# Side-chain replacements in an antibody Fv against a TetR family regulator

The target is a TetR family transcriptional regulator from Renibacterium salmoninarum. Its site is a mostly helical surface, where exposed hydrophobic side chains lie beside lysines and glutamines.

Target sequence: MPIEPLEVVAKVMVSPPEQRGVTMLNTVIELWDSPVQPALLAVIRSAIASPDKASLLRQFLQKMLLTNALSDISGSIEDKQLRASLLISQLFGLIAARHVLKLEPIASASVDDLVQWVAPTLQRYLTGNIDD

Starting Fv: VH: EVQLVESGGDLVKPGGSLKLSCAASGFTFSDYWMSWVRQTPDKRLEWVATISHDGSDKYYPDTVKGRFTISRDNAKNTLYLQMSSLKSEDTAMYYCTRNGRIFGIDDYNFEYWGQGTSVTVSS VL: NIMMTQSPSSLAVSAGEKVTMNCKSSQSDLWDLLLSFLLAWYQQKPGQSPKLLIYWWNKRYSGVPDRFTGSGSGTDFTLTISSVQTEDLAVYYCHQAGLGHRSTFGGGTKLEIK

Computed backbone of the complex, before any changes:
Amino acid sequence: MPIEPLEVVAKVMVSPPEQRGVTMLNTVIELWDSPVQPALLAVIRSAIASPDKASLLRQFLQKMLLTNALSDISGSIEDKQLRASLLISQLFGLIAARHVLKLEPIASASVDDLVQWVAPTLQRYLTGNIDD
Amino acid sequence: EVQLVESGGDLVKPGGSLKLSCAASGFTFSDYWMSWVRQTPDKRLEWVATISHDGSDKYYPDTVKGRFTISRDNAKNTLYLQMSSLKSEDTAMYYCTRNGRIFGIDDYNFEYWGQGTSVTVSS
Amino acid sequence: NIMMTQSPSSLAVSAGEKVTMNCKSSQSDLWDLLLSFLLAWYQQKPGQSPKLLIYWWNKRYSGVPDRFTGSGSGTDFTLTISSVQTEDLAVYYCHQAGLGHRSTFGGGTKLEIK
């Protein structure tokens, strides 16, 4: 399974901040709906079983978001760390519901339906404020 | 400005011991992970030790594990490397490094380097 | 353990030329590919300590000129200097972190300017 992680980062980075919720979600769904899903699940299972691997995966996800998706967003370091953790929590929850639990109707939902419902929430975490 | 100044390098015989120090200034020392990296005479770089910001976690490659101990005194802004059972292969320039932080998250990179202190192990 | 292989070991070019140097990690599974994001490049000029040049495989460190570009695919990484300057004379090292905070440097590429 070569090079796909680098392509994921590249796709998110090219989008404007105001469209990034949609781009991020489409990219993540595309990745997890692809033939690489078993390898990605193995990474998750490995992280559950090993504190060192859990720490590495956490740092990778945080740094990917902070360096790429949130780097040009205004705000304090602490604010961006919170936004990153909220993004990760939402995406992980969707992935777990869709691919681990196979929770209907999310498991069979079209990409367009998921984007319509979830992308605004991701966008709020990226660029929104608590009063929005 | 960030400064890292190593000292304590010397000529020692095989089997000997030596303690290196690194005086840090220009940043909040207790916020950062610190490392030692050495450069052997053939110019290869080799990681030697890493210590967490509060000193609770320490990491070493197999080549020095059990012989070297990294430590820090956050009150004195000083990093240490205690070396024992020294071998000729330990001959190198020893650099003190400050690990990077990206958005408040510790990074695995060696962001700042001192000028080094020279250790020679020979009969 | 991670092994980092750099090539070439040395090269000499004229100022203004484009240079490319390579770094290959021995890693081959998905965890190894995740670690590829932690690849960095260091520059060591004669008589000086190493300096961080590129981190997270393709991000320039603060103050690094635009002529330096890091890129990569899989376990193969490239440092490119688009138009070499005389001050770029140095040894360039790639570096990759591993599990348990282990850290490995490549053997270096010596760049000389004619």

All structures and binding effects described here are computed rather than measured. Residues are numbered sequentially along each chain, without an antibody numbering scheme.

In the starting model, light-chain CDR-L1 covers a hydrophobic patch that includes target P5, L6, V43, L56, F60 and M64. Heavy-chain CDR-H3 meets the more polar surface around target Q59, Q62, K63 and Q81.

## Trial 1: light-chain L38F

Light-chain L38F is computed to be strongly favorable and becomes the best design so far. The leucine in CDR-L1 only grazes target L56, whereas phenylalanine rests against target L56, Q59 and F60. These residues share one side of a helix, and the broad ring probably fills space beside them that leucine leaves open.

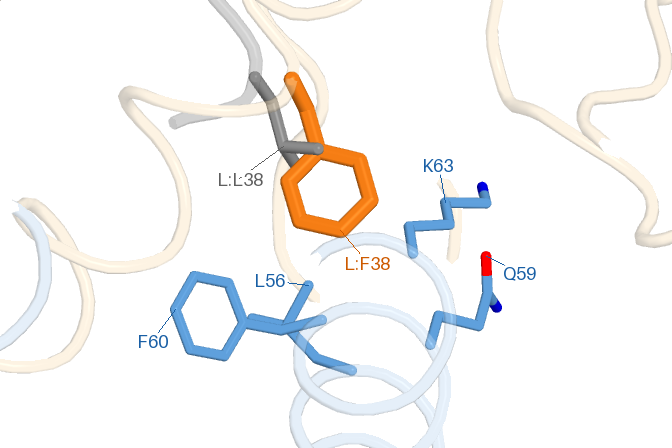
Light-chain L38F beside target L56, Q59, F60 and K63, with the old side chain gray, the new one orange and target residues blue. In every panel, a dashed line is a polar contact in that particular model; the discussion ignores those that don't recur across predictions.

## Trial 2: light-chain F37Y

The prediction for light-chain F37Y is essentially neutral, so the replacement is not kept. Tyrosine retains the phenylalanine's contacts with target F60 and M64 and also reaches P5 and L6, while heavy-chain I102 loses touch with target K63. There seems to be room for the hydroxyl, but the wider contact brings no clear benefit.

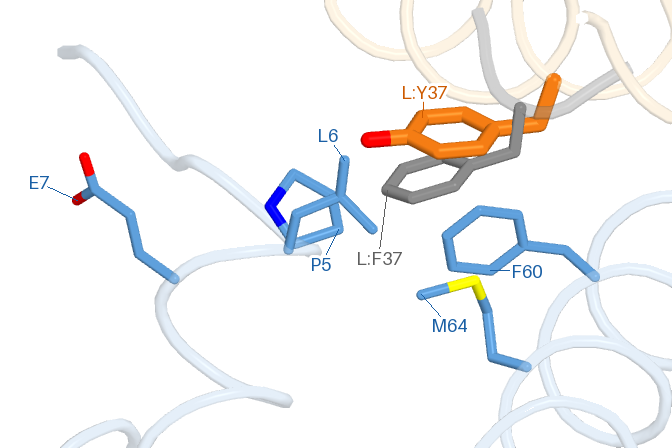
Light-chain F37Y with target P5, L6, F60 and M64.

## Trial 3: light-chain F38V

Light-chain F38V is computed to be strongly unfavorable, and phenylalanine stays. Valine makes no stable contact with the target, giving up L56, Q59 and F60, and light-chain W31 also loses target L56. The short, branched side chain apparently cannot reach the helix, and new contacts by light-chain L34 and K59 do not compensate.

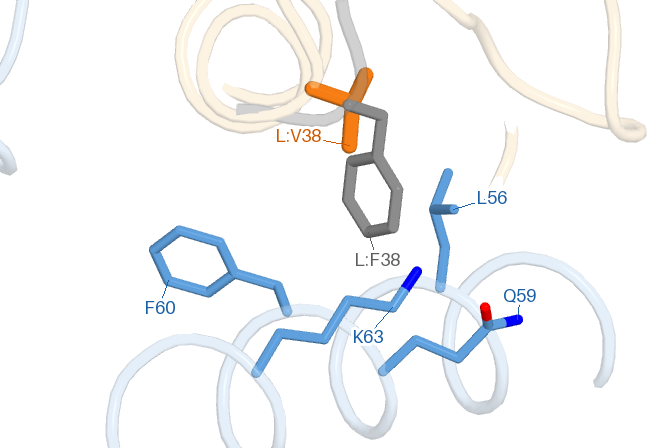
Light-chain F38V with target L56, Q59, F60 and K63.

## Trial 4: light-chain L33G+L34G

Together, light-chain L33G+L34G are computed to be highly unfavorable and are discarded. In the best design so far, these CDR-L1 leucines touch target P5 and F60, respectively. The variant cannot be placed reliably on the target, so its contacts are unknown. Two glycines remove hydrophobic surface and may also loosen the loop.

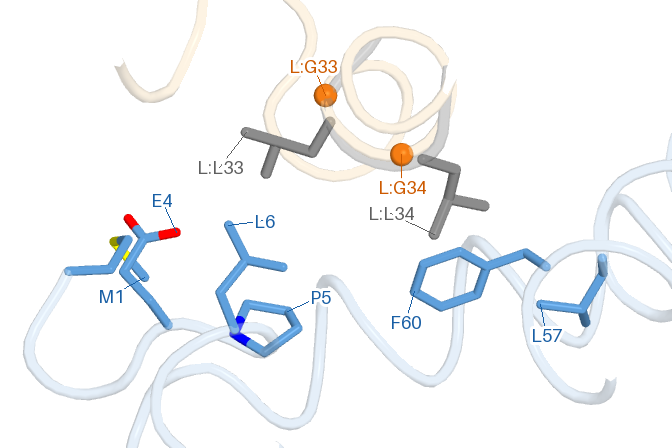
Light-chain L33G+L34G near target P5, L6, L57 and F60.

## Trial 5: light-chain L34G

On its own, light-chain L34G is also computed to be strongly unfavorable and is dropped. It removes the leucine that meets target F60, and again no dependable model of the complex emerges. This loss could account for the previous result, which leaves the importance of light-chain L33 unsettled.

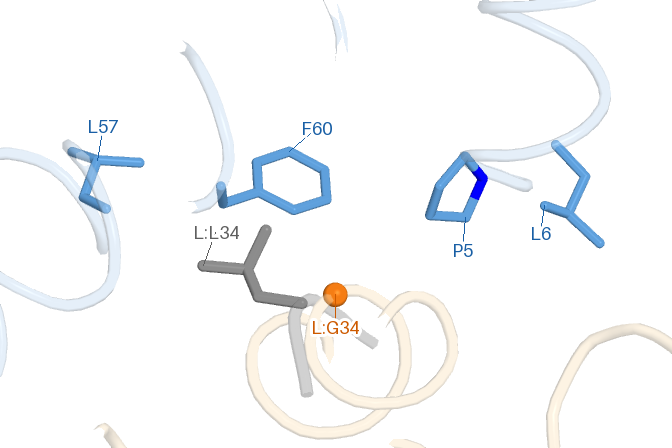
Light-chain L34G with target P5, L6, L57 and F60.

## Trial 6: light-chain L34I+F37Y

The pair light-chain L34I+F37Y is computed to be favorable and joins L38F in the best design so far. Isoleucine keeps the leucine's contact with target F60 and adds L56, while tyrosine again adds target P5 and L6. Elsewhere, heavy-chain G104 gains a backbone hydrogen bond to target Q81 and light-chain L30 reaches target M1, although heavy-chain I102 and F103 lose some packing.

Since light-chain F37Y alone was neutral, the gain plausibly comes from isoleucine's different branching or from the two replacements working together. Without a trial of the isoleucine alone, we cannot tell which.

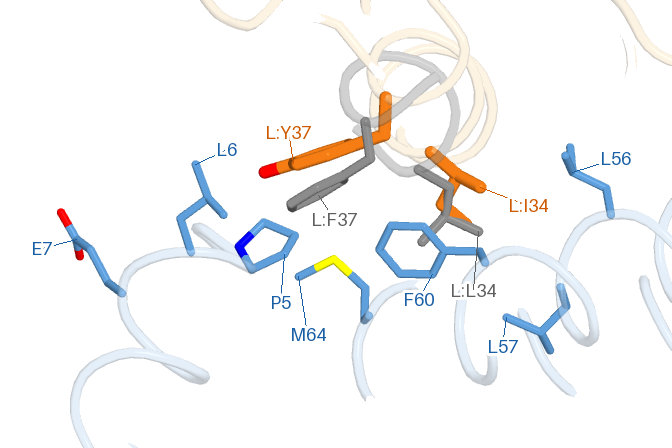
Light-chain L34I+F37Y with target P5, L6, L56, F60 and M64.

## Trial 7: heavy-chain I105N

In CDR-H3, heavy-chain I105N is computed to be unfavorable and is not retained. Isoleucine lies against target Q62, K63 and L66, but asparagine finds no lasting partner. The neighbors suffer too: heavy-chain G104 and D106 lose their backbone hydrogen bonds, and D107 its salt bridge to target K63. Glutamine and lysine have nonpolar stems, and packing against them may steady this loop for its polar contacts.

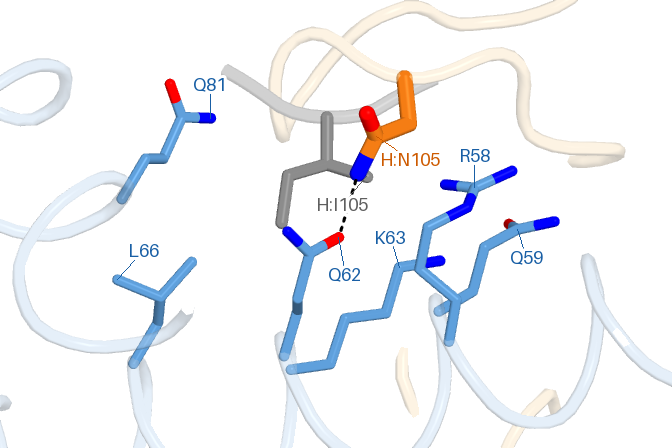
Heavy-chain I105N among target Q62, K63, L66 and Q81.

## Trial 8: heavy-chain Y108L + light-chain L30P

Combining heavy-chain Y108L + light-chain L30P is computed to be unfavorable, so neither goes forward. The CDR-H3 tyrosine contacts target L56 and Q59 and hydrogen-bonds to the latter, and leucine keeps none of this. In the light chain, proline retains target A39 but trades M1, I3 and V43 for A42. Either loss could explain the result.

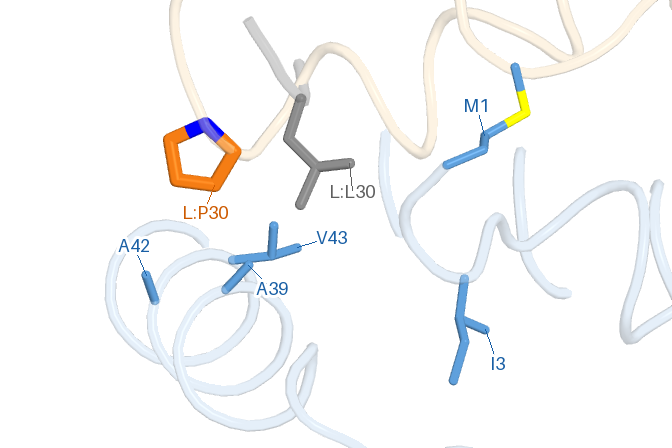
Light-chain L30P with target M1, I3, A39, A42 and V43.

## Trial 9: heavy-chain G104S + light-chain F38I

The computed effect of heavy-chain G104S + light-chain F38I is strongly unfavorable, and both are set aside. Isoleucine reaches only target L56, where the ring also met Q59, F60 and K63. Serine just brushes target Q59, and the backbone hydrogen bonds from heavy-chain positions 103 and 104 to target Q81 disappear. The missing ring recalls the valine result, though a side chain replacing glycine may also disturb CDR-H3.

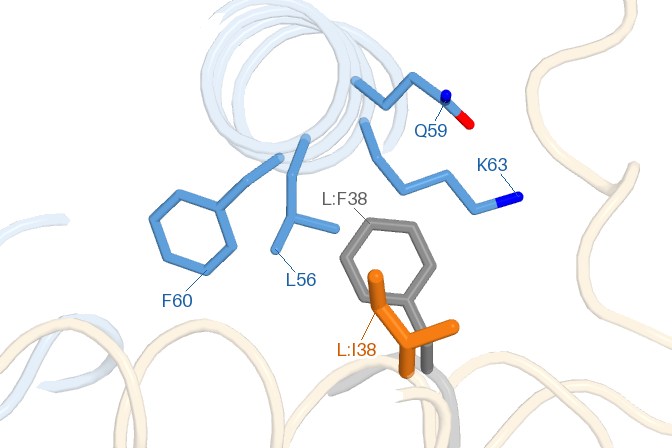
Light-chain F38I with target L56, Q59, F60 and K63.

## Trial 10: heavy-chain Y108G + light-chain W57I

Heavy-chain Y108G + light-chain W57I is computed to be very unfavorable, leaving the best design so far unchanged. Glycine gives up the tyrosine's hold on target L56 and Q59, and isoleucine in CDR-L2 loses the tryptophan's contact with target L6. The salt bridge from heavy-chain D107 to target K63 also goes. Both aromatics may matter, but their shares cannot be separated.

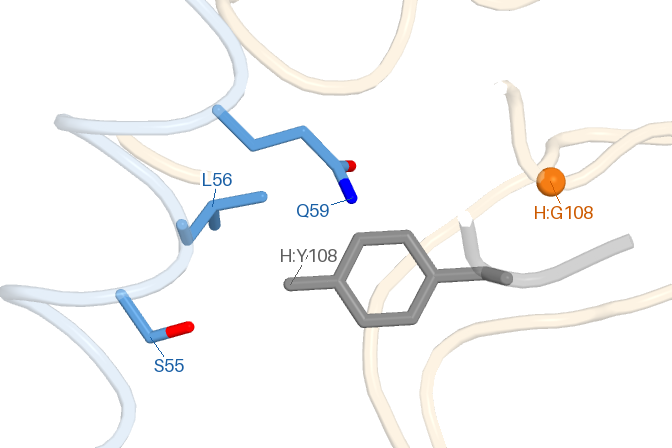
Heavy-chain Y108G with target S55, L56 and Q59.

## Trial 11: light-chain I34L+F38N

Light-chain I34L+F38N is computed to be unfavorable by a wide margin and is rejected. The restored leucine keeps target F60 but exchanges L56 for V43. Asparagine hydrogen-bonds to target K63 in place of the ring's broad packing, while heavy-chain I105, D106 and D107 lose contacts with that lysine. The new bond seems a poor substitute for the ring, although reverting position 34 may add to the cost.

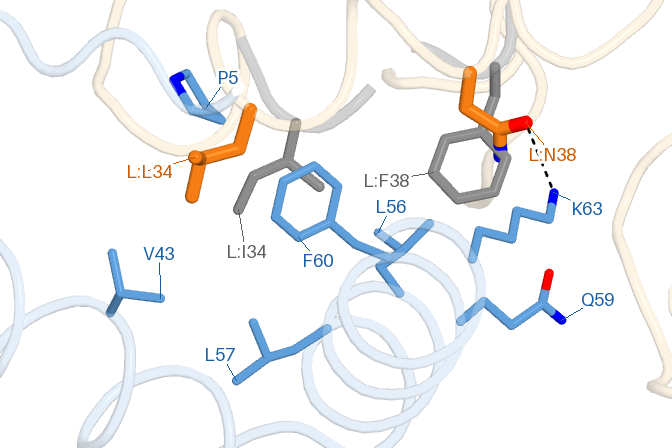
Light-chain I34L+F38N with target V43, L56, Q59, F60 and K63.

## Trial 12: heavy-chain G104T + light-chain Y37L

A strongly unfavorable result is computed for heavy-chain G104T + light-chain Y37L, and neither is kept. Leucine still meets target F60 but misses the tyrosine's other partners, P5, L6 and M64. Threonine scarcely contacts target K63, and as in the serine variant, both backbone hydrogen bonds to target Q81 are lost. Glycine may suit this part of CDR-H3, but it is never replaced alone.

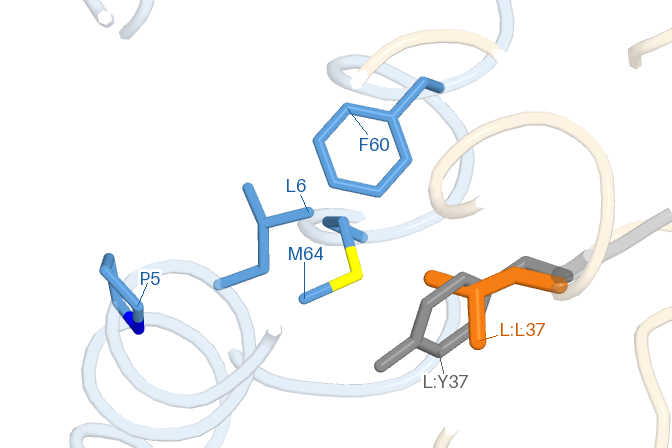
Light-chain Y37L with target P5, L6, F60 and M64.

## Trial 13: heavy-chain Y108F + light-chain W31P

The pair heavy-chain Y108F + light-chain W31P is computed to be highly unfavorable and is dropped. Phenylalanine lacks the hydroxyl of the tyrosine that bonds to target Q59, and proline replaces a tryptophan spanning target V43, S46, K53, L56 and L57. The new complex is too uncertain to read contacts from. Losing the indole while constraining the CDR-L1 backbone looks the larger disturbance, but that is only a chemical inference.

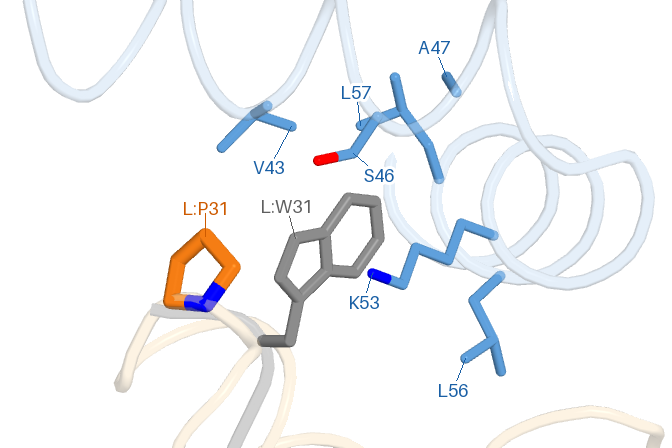
Light-chain W31P with target V43, S46, K53, L56 and L57.

## Trial 14: light-chain Y37N

Light-chain Y37N is computed to be strongly unfavorable, so tyrosine remains. Asparagine keeps only target F60, losing P5, L6 and M64, and light-chain L30 and I34 lose target M1 and L56, respectively. Because phenylalanine and tyrosine fared alike here, the ring probably matters more than a polar group.

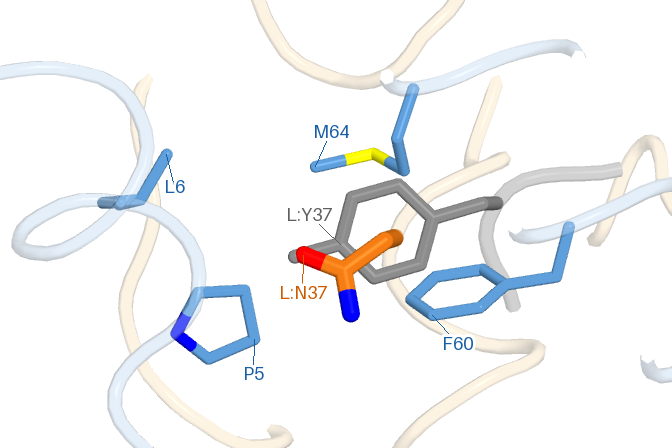
Light-chain Y37N with target P5, L6, F60 and M64.

## The final design: light-chain L34I+F37Y+L38F

The best design overall carries light-chain L34I+F37Y+L38F with the heavy chain unchanged. Relative to the start, it is computed to be strongly favorable, and its interface is modelled with confidence.

Final Fv: VH: EVQLVESGGDLVKPGGSLKLSCAASGFTFSDYWMSWVRQTPDKRLEWVATISHDGSDKYYPDTVKGRFTISRDNAKNTLYLQMSSLKSEDTAMYYCTRNGRIFGIDDYNFEYWGQGTSVTVSS VL: NIMMTQSPSSLAVSAGEKVTMNCKSSQSDLWDLILSYFLAWYQQKPGQSPKLLIYWWNKRYSGVPDRFTGSGSGTDFTLTISSVQTEDLAVYYCHQAGLGHRSTFGGGTKLEIK

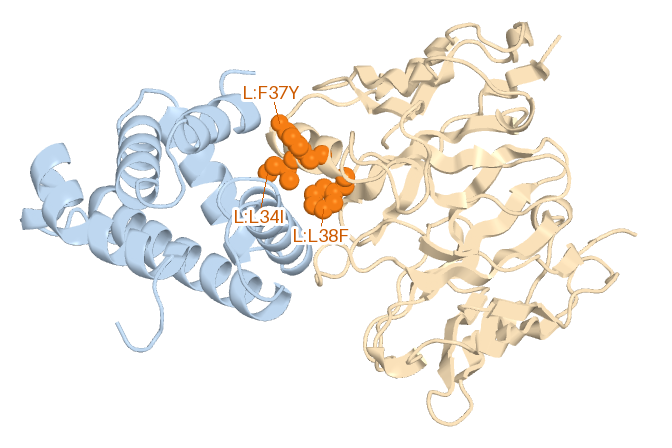
The final complex, with the target pale blue, the binder pale orange and light-chain L34I+F37Y+L38F as orange spheres.

## What this target wants from a binder

The predictions favor broad hydrophobic coverage of target L56 and F60. The clearest preference is for phenylalanine at light-chain position 38. Light-chain position 37 favors an aromatic ring reaching toward target P5, L6 and M64, and position 34 a substantial aliphatic side chain, with isoleucine faring best alongside Y37. Light-chain L30, W31 and W57 also appear worth keeping, though the evidence comes only from paired replacements.

On the heavy chain, the predictions favor hydrophobic I105 against target Q62, K63 and L66, with D106 and D107 placed to engage K63. Paired trials also point, less firmly, to G104 near target Q81 and Y108 at target Q59. The models argue against shrinking the interface aromatics, putting glycine or proline at the CDR-L1 contacts tested, and exchanging well-packed nonpolar surface for a small polar side chain.